The target was a bacterial acyl carrier protein, with the sequence: MSVNLETVARQKLAAVLTSPVEIGLLDADANMRDAYGLTSLNKILFITSLCQEAGINLTGLTEGDLAHMNTLGDVIRILAPLVDAPAVNHLQGA

The starting binder was a 120-residue nanobody (VHH), with the sequence: EVQLVESGGGVVQPGGSLRLSCAASGFTSGILIMYWYRQAAGIERELIASIGRGGGTTYVDSVKGRFTISRDNSENTMYLQMNSLRAEDTGLYYCAAIALDPSRRLAQYWGQGTLVTVSS

Structure prediction before any mutation:
Amino acid sequence: MSVNLETVARQKLAAVLTSPVEIGLLDADANMRDAYGLTSLNKILFITSLCQEAGINLTGLTEGDLAHMNTLGDVIRILAPLVDAPAVNHLQGA
Amino acid sequence: EVQLVESGGGVVQPGGSLRLSCAASGFTSGILIMYWYRQAAGIERELIASIGRGGGTTYVDSVKGRFTISRDNSENTMYLQMNSLRAEDTGLYYCAAIALDPSRRLAQYWGQGTLVTVSS
Repeated sequence: MSVNLETVARQKLAAVLTSPVEIGLLDADANMRDAYGLTSLNKILFITSLCQEAGINLTGLTEGDLAHMNTLGDVIRILAPLVDAPAVNHLQGA
Repeated sequence: EVQLVESGGGVVQPGGSLRLSCAASGFTSGILIMYWYRQAAGIERELIASIGRGGGTTYVDSVKGRFTISRDNSENTMYLQMNSLRAEDTGLYYCAAIALDPSRRLAQYWGQGTLVTVSS
């Protein structure tokens, strides 16, 4: 079943921010640390909860992938291929 | 090989305190984050507190001011100090961690849980 990755990503990002932000007002091109105060801890929580909700196997990501997730747009771009990708290494019952 | 082992659960009266421990072993790389979930009967697991490698913490609103998460780096052990316990805190408490596996991919690990019962 397909999931709207951007919608879920906005919800999960808003859930880990210390200040309330309307999910529609989140700027997908803004650096999340600079614009929203996203800590390294909250970034990991954000990505983990997003992957869980979207059905993405966390083992599809590396530490380097996390380092490249600086904007919400980066997160969506990096995760989108993983949402419906066929299992390469038994990620989804291959 | 990789293990997270919880301890410290038990039966306690409302208003009482418990301290949970989670011992981590077998990890080849440092743990990025450790956290506690709890699961009451018939409800999905709820993240309640987390602690990062640098000592930053988070709490869900329902436990703020009552629970304190901490970490002993020398023993690779995480703790959850639970004060002012309430009946709704009853549940199975799981330790969890995000770390790198041997292939340097992210992996989530879970303990088996320790039961906390708050009843008079």

The site comprised two stretches of the target. A helical stretch presented the hydrophobic residues Leu41, Ile44 and Leu45, which met binder Ile33, Tyr35, Leu47, Thr58 and Ile98. The second ran from Leu58 to Leu66, included the acidic Glu63, and met Leu100, Arg104, Arg105 and Leu106 of the binder's CDR3 loop. Numbering is sequential along each chain and follows no antibody scheme. All structures and outcomes here came from a computational model's view of the interface, and none was measured in a laboratory.

Trial 1 made the substitution T58Q in CDR2, where the binder's threonine rested against target Leu41 and Leu45. Predicted affinity was essentially unchanged, so the starting design remained the parent, meaning the best design so far. Gln58 only grazed target Leu41 and Asn42, while binder Arg105 gained a hydrogen bond to the backbone of target Gly60. The threonine's packing was probably either dispensable or offset by that bond.

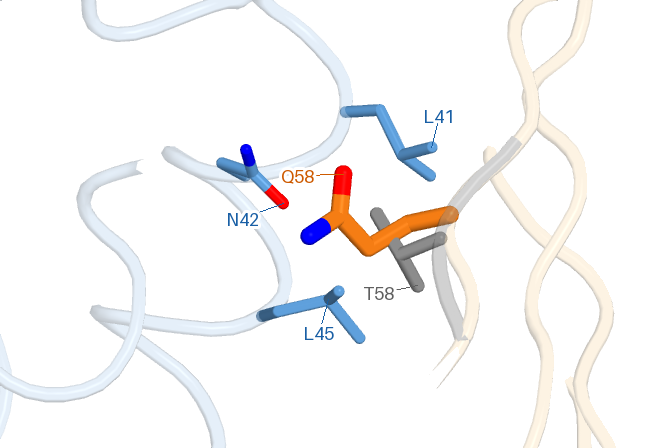
T58Q beside target Leu41, Asn42 and Leu45, with the old side chain gray, the new one orange and target residues blue. Dashes in these pictures mark polar contacts in a single prediction; only those that persist from model to model count as bonds in the text.

Trial 2 tested Q108M at a CDR3 glutamine that lightly touched target Thr48 and Leu58. The variant was predicted to bind far more weakly and was dropped. It could not be placed on the target with confidence, so there were no new contacts to interpret, and the glutamine's faint ones did not explain so large a loss.

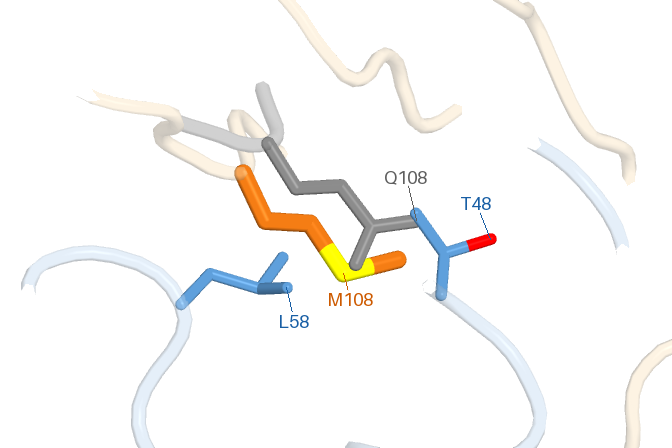
Q108M with target Thr48 and Leu58.

In trial 3, R105L replaced a CDR3 arginine that lay against target Thr59. Predicted affinity decreased sharply, and no reliable complex emerged. Leucine is shorter than arginine and lacks its charged, hydrogen-bonding tip, so hydrophobic bulk alone was apparently insufficient here.

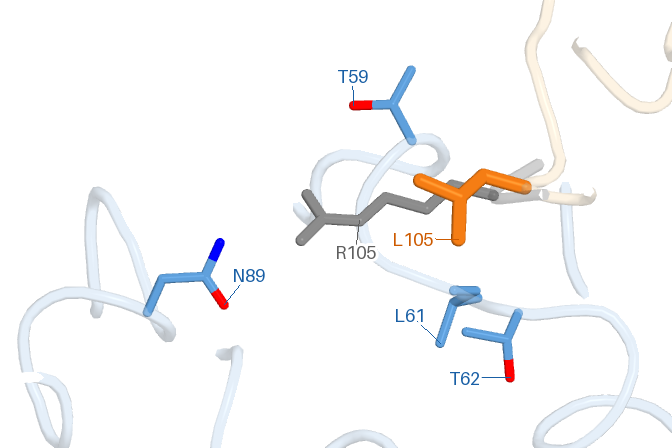
R105L with target Thr59, Leu61, Thr62 and Asn89.

Trial 4 introduced I33L in CDR1, where the isoleucine packed against target Leu41, Ile44 and Leu45. Predicted binding stayed about level, and the parent was retained. Leucine reached the same residues, suggesting that this patch was indifferent to where a side chain of that size branched.

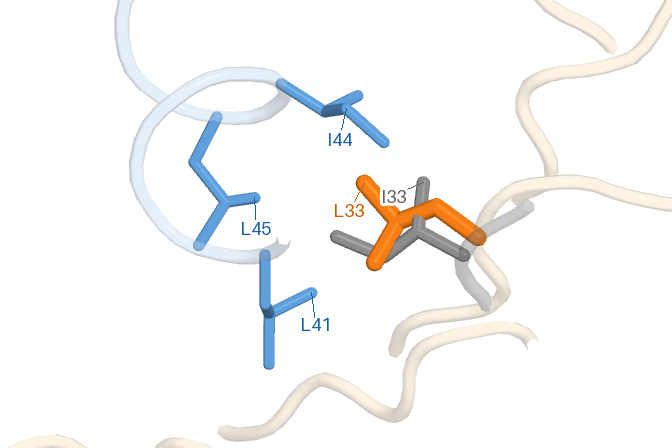
I33L with target Leu41, Ile44 and Leu45.

Trial 5, Q108R, returned to the binder glutamine on the fringe of target Thr48 and Leu58. This variant was predicted to bind much more weakly than the parent, and its placement was uncertain. Since both a hydrophobic and a charged replacement had fared badly, glutamine may have supported the shape of CDR3, although the contacts did not establish this.

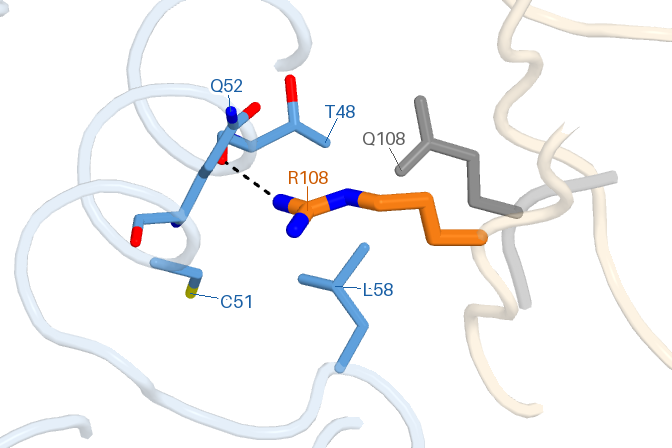
Q108R with target Thr48, Cys51, Gln52 and Leu58.

Trial 6 made G56E in CDR2, at a glycine that only brushed target Leu41. Predicted affinity increased, and the variant became the parent. Glu56 now packed against Leu41. Glutamate has two methylene groups beneath its charged end, and these probably offered the leucine a surface that glycine could not.

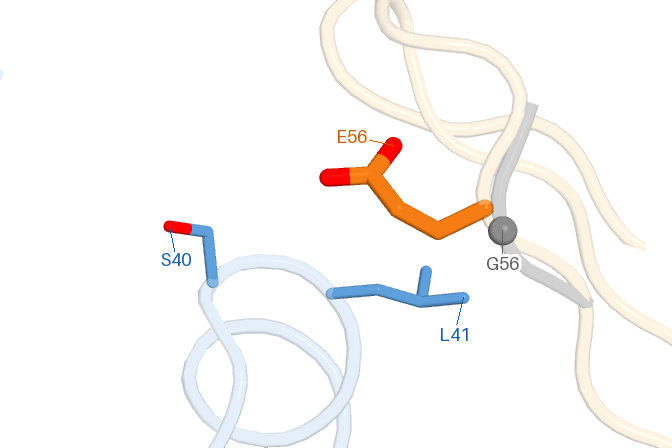
G56E with target Ser40 and Leu41.

Trial 7 added I33A, shortening the binder isoleucine that spanned target Leu41, Ile44 and Leu45. The result was predicted to bind more tightly, and I33A was carried forward with G56E. Ala33 packed against Ile44 alone. Nearby, binder Ser50 switched from target Leu45 to Leu41, and binder Thr58 stopped packing against Leu41. Given that leucine had merely matched isoleucine, the smaller side chain may have let the target helix settle more comfortably against the binder.

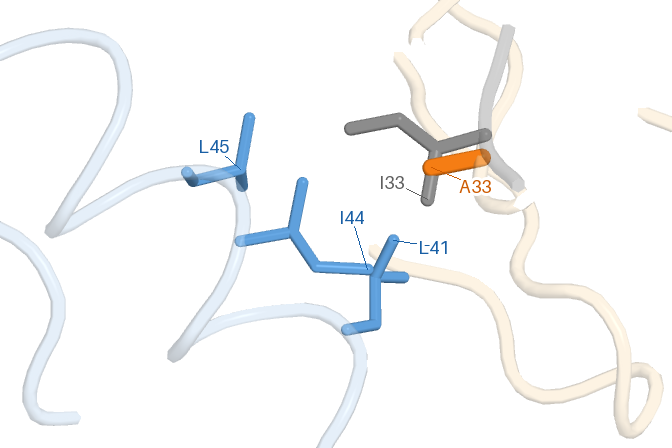
I33A with target Leu41, Ile44 and Leu45.

In trial 8, G52L gave a side chain to another CDR2 glycine in marginal contact with target Leu41. Predicted affinity decreased greatly, and the model found no dependable binding arrangement. There may have been no room for leucine, or the loop may have needed glycine's backbone flexibility.

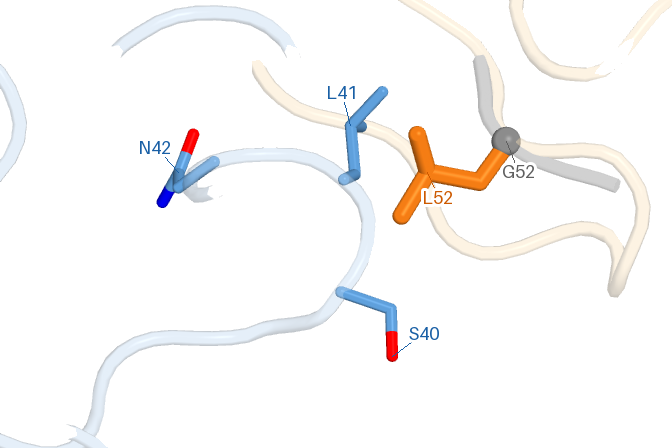
G52L, with the variant overlaid on the parent's pose, beside target Ser40, Leu41 and Asn42.

Trial 9 tested L32Y in CDR1, where the leucine skimmed target Ile44, Glu63 and Leu66. The variant was predicted to bind about as tightly as the parent and was not kept. Tyr32 packed against those residues and hydrogen-bonded to Glu63, but binder Arg53 lost the salt bridge it had made with Glu63 in the parent. The gain and the loss plausibly cancelled.

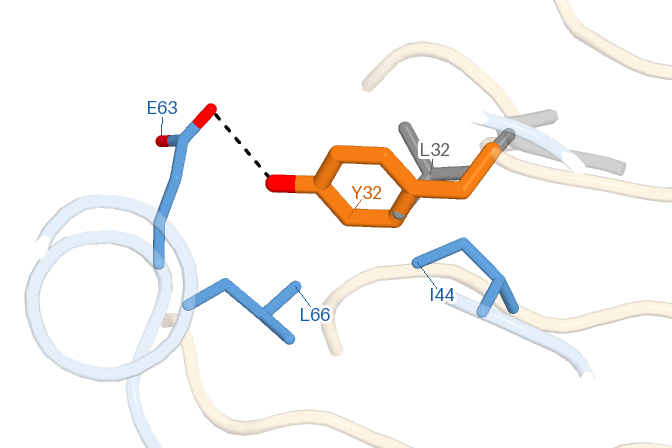
L32Y with target Ile44, Glu63 and Leu66.

Trial 10 made T58D, at a binder threonine that by then only grazed target Leu41 and Asn42. Predicted affinity increased, and T58D joined G56E/I33A in the parent. Asp58 touched the same residues just as lightly, so the contacts did not explain the gain. Its negative charge may have helped, since uncharged glutamine had made no difference, though on an earlier parent.

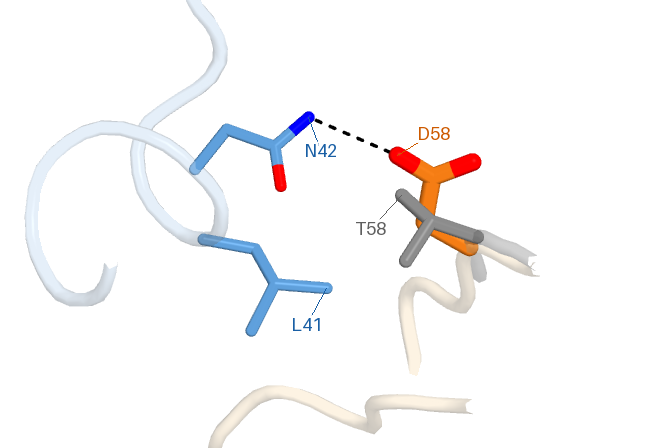
T58D with target Leu41 and Asn42.

Trial 11, S103G, removed the side chain of a CDR3 serine that had no persistent contact with the target. Predicted affinity held steady, and the parent stood. Glycine made no lasting contact either, which suggested that the serine's hydroxyl contributed little.

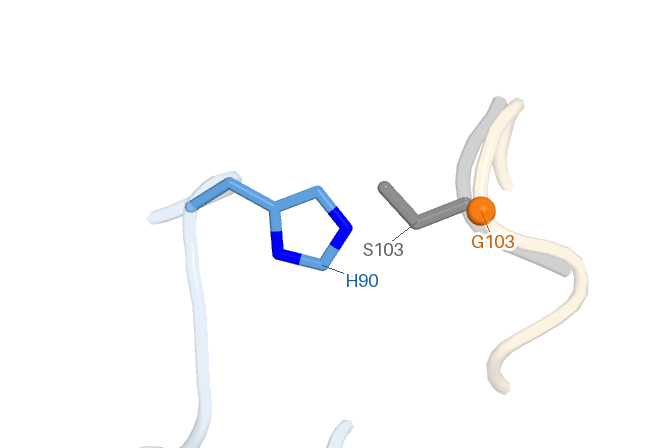
S103G with target His90.

Trial 12 introduced L106D. This CDR3 leucine nestled among target Leu58, Leu61 and Leu66, and its backbone hydrogen-bonded to that of Leu61. The variant was predicted to bind far more weakly. Asp106 had no stable target contact, and the binder shifted: its Ala33 left target Ile44 and its Arg105 left target Thr59. New contacts from binder Leu32, Tyr35 and Ala107 did not compensate. The likely cause was the cost of burying a carboxylate among leucines.

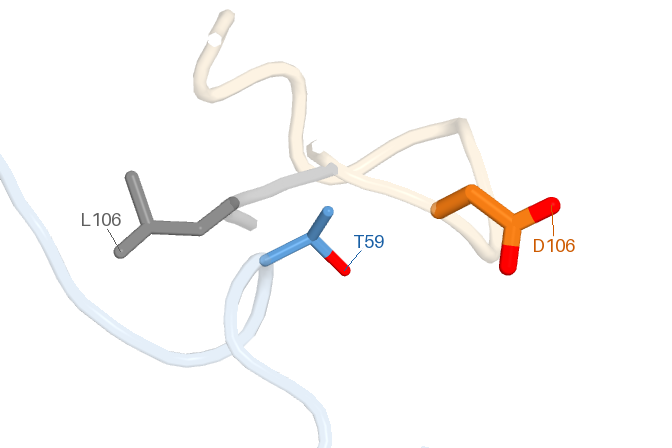
L106D near target Thr59, with the parent binder overlaid on the variant's pose.

In trial 13, L100Q replaced a CDR3 leucine that leaned on target Glu63. There was no appreciable change in predicted affinity, so leucine stayed. Gln100 hydrogen-bonded to Glu63, while binder Leu32 and Leu106 gained packing against target Glu63 and Thr62, respectively. Polar groups give up bonds to water when they pair, which may explain why the new bond brought no net benefit.

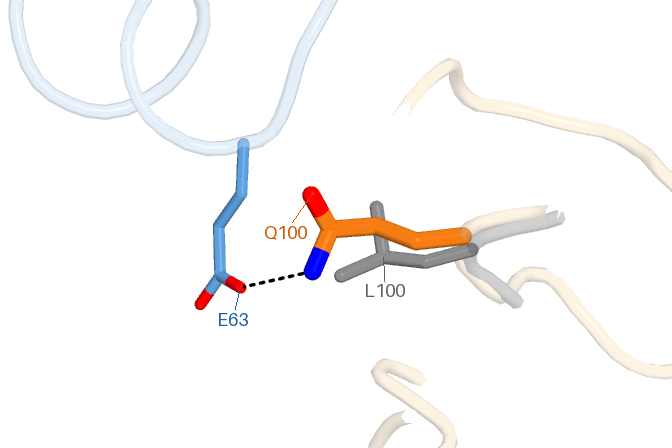
L100Q with target Glu63.

Trial 14 tested S50P in CDR2, where the serine sat against target Leu41. Predicted affinity decreased, and the substitution was discarded. Pro50 contacted both Leu41 and Leu45, but the salt bridge between binder Arg53 and target Glu63 disappeared. Proline restricts the backbone and lacks an amide hydrogen, so it may have distorted CDR2 enough to outweigh the added packing.

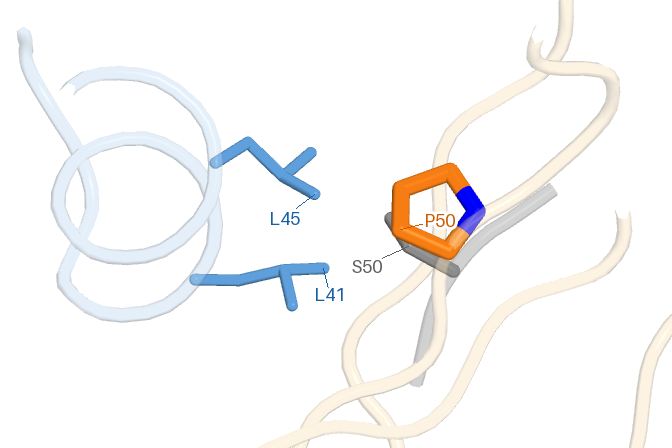
S50P with target Leu41 and Leu45.

Trial 15 made R105T. In the parent, this binder arginine both packed against target Thr59 and hydrogen-bonded to its backbone. The variant was predicted to bind much more weakly. Thr105 still met Thr59 and also reached target Leu61, but made no such hydrogen bond. Together with R105L, this suggested that the position depended on arginine's reach and charged tip as well as on packing.

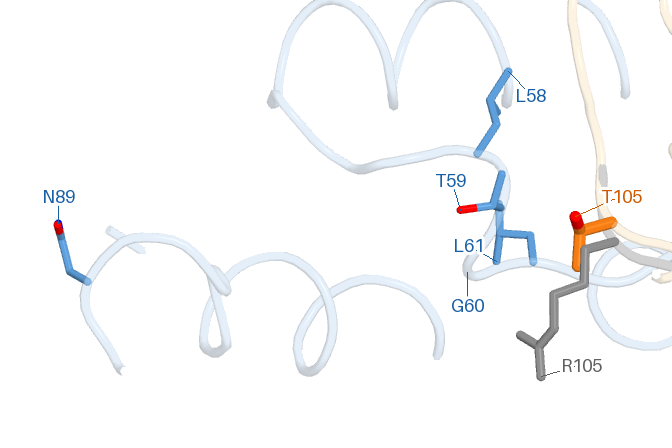
R105T with target Leu58, Thr59, Gly60 and Leu61.

Trial 16 tested R104T. This CDR3 arginine had formed a salt bridge with target Glu63 in the starting design, but in the parent it only brushed Leu61, Thr62 and Glu63. Predicted affinity decreased steeply. Thr104 made no lasting contact and the binder moved, separating its Ala33 from target Ile44 and its Arg105 from target Thr59, while its Tyr35 gained a hydrogen bond to the backbone of target Leu41. Arg104 may have oriented CDR3 or attracted Glu63 from a distance.

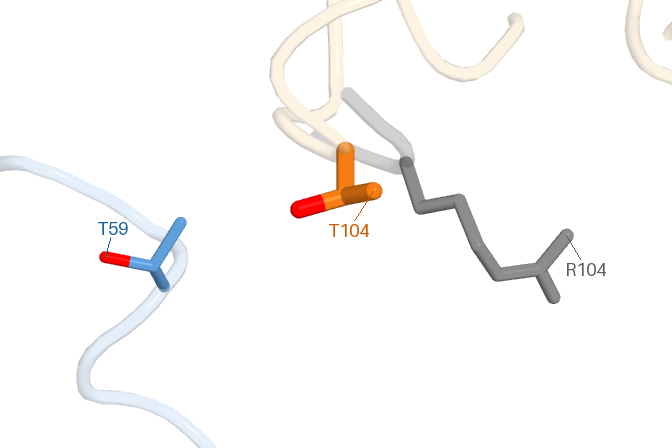
R104T near target Thr59, with the parent binder overlaid on the variant's pose.

The best design overall was G56E/I33A/T58D. It was predicted to bind far more tightly than the starting nanobody, and its interface was modelled with moderate confidence.

Its sequence was: EVQLVESGGGVVQPGGSLRLSCAASGFTSGILAMYWYRQAAGIERELIASIGRGGETDYVDSVKGRFTISRDNSENTMYLQMNSLRAEDTGLYYCAAIALDPSRRLAQYWGQGTLVTVSS

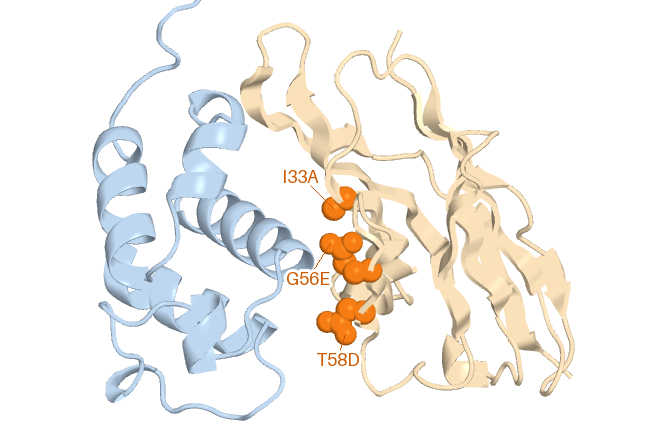
The whole final complex, with the target pale blue, the binder pale orange and the G56E/I33A/T58D side chains as orange spheres.

For this target, the predictions favored a binder anchored through CDR3. That meant a hydrophobic Leu106 among target Leu58, Leu61 and Leu66, a long Arg105 reaching the backbone of target Thr59, and Arg104 and Gln108 retained despite their light contacts. Binder Ile98 packed against target Ile44 and Thr48, and binder Arg53 paired with target Glu63, although neither was varied. Facing the target helix from Leu41 to Leu45, the predictions preferred a small alanine at binder position 33, a glutamate able to pack at 56 and an aspartate at 58.

Binder positions 32, 100 and 103 tolerated the substitutions tried, but extra contacts alone did not ensure greater predicted affinity. The changes to avoid, by these predictions, were an acidic residue at binder position 106, shorter uncharged residues at 104 or 105, methionine or arginine at 108, bulk at 52 and proline at 50.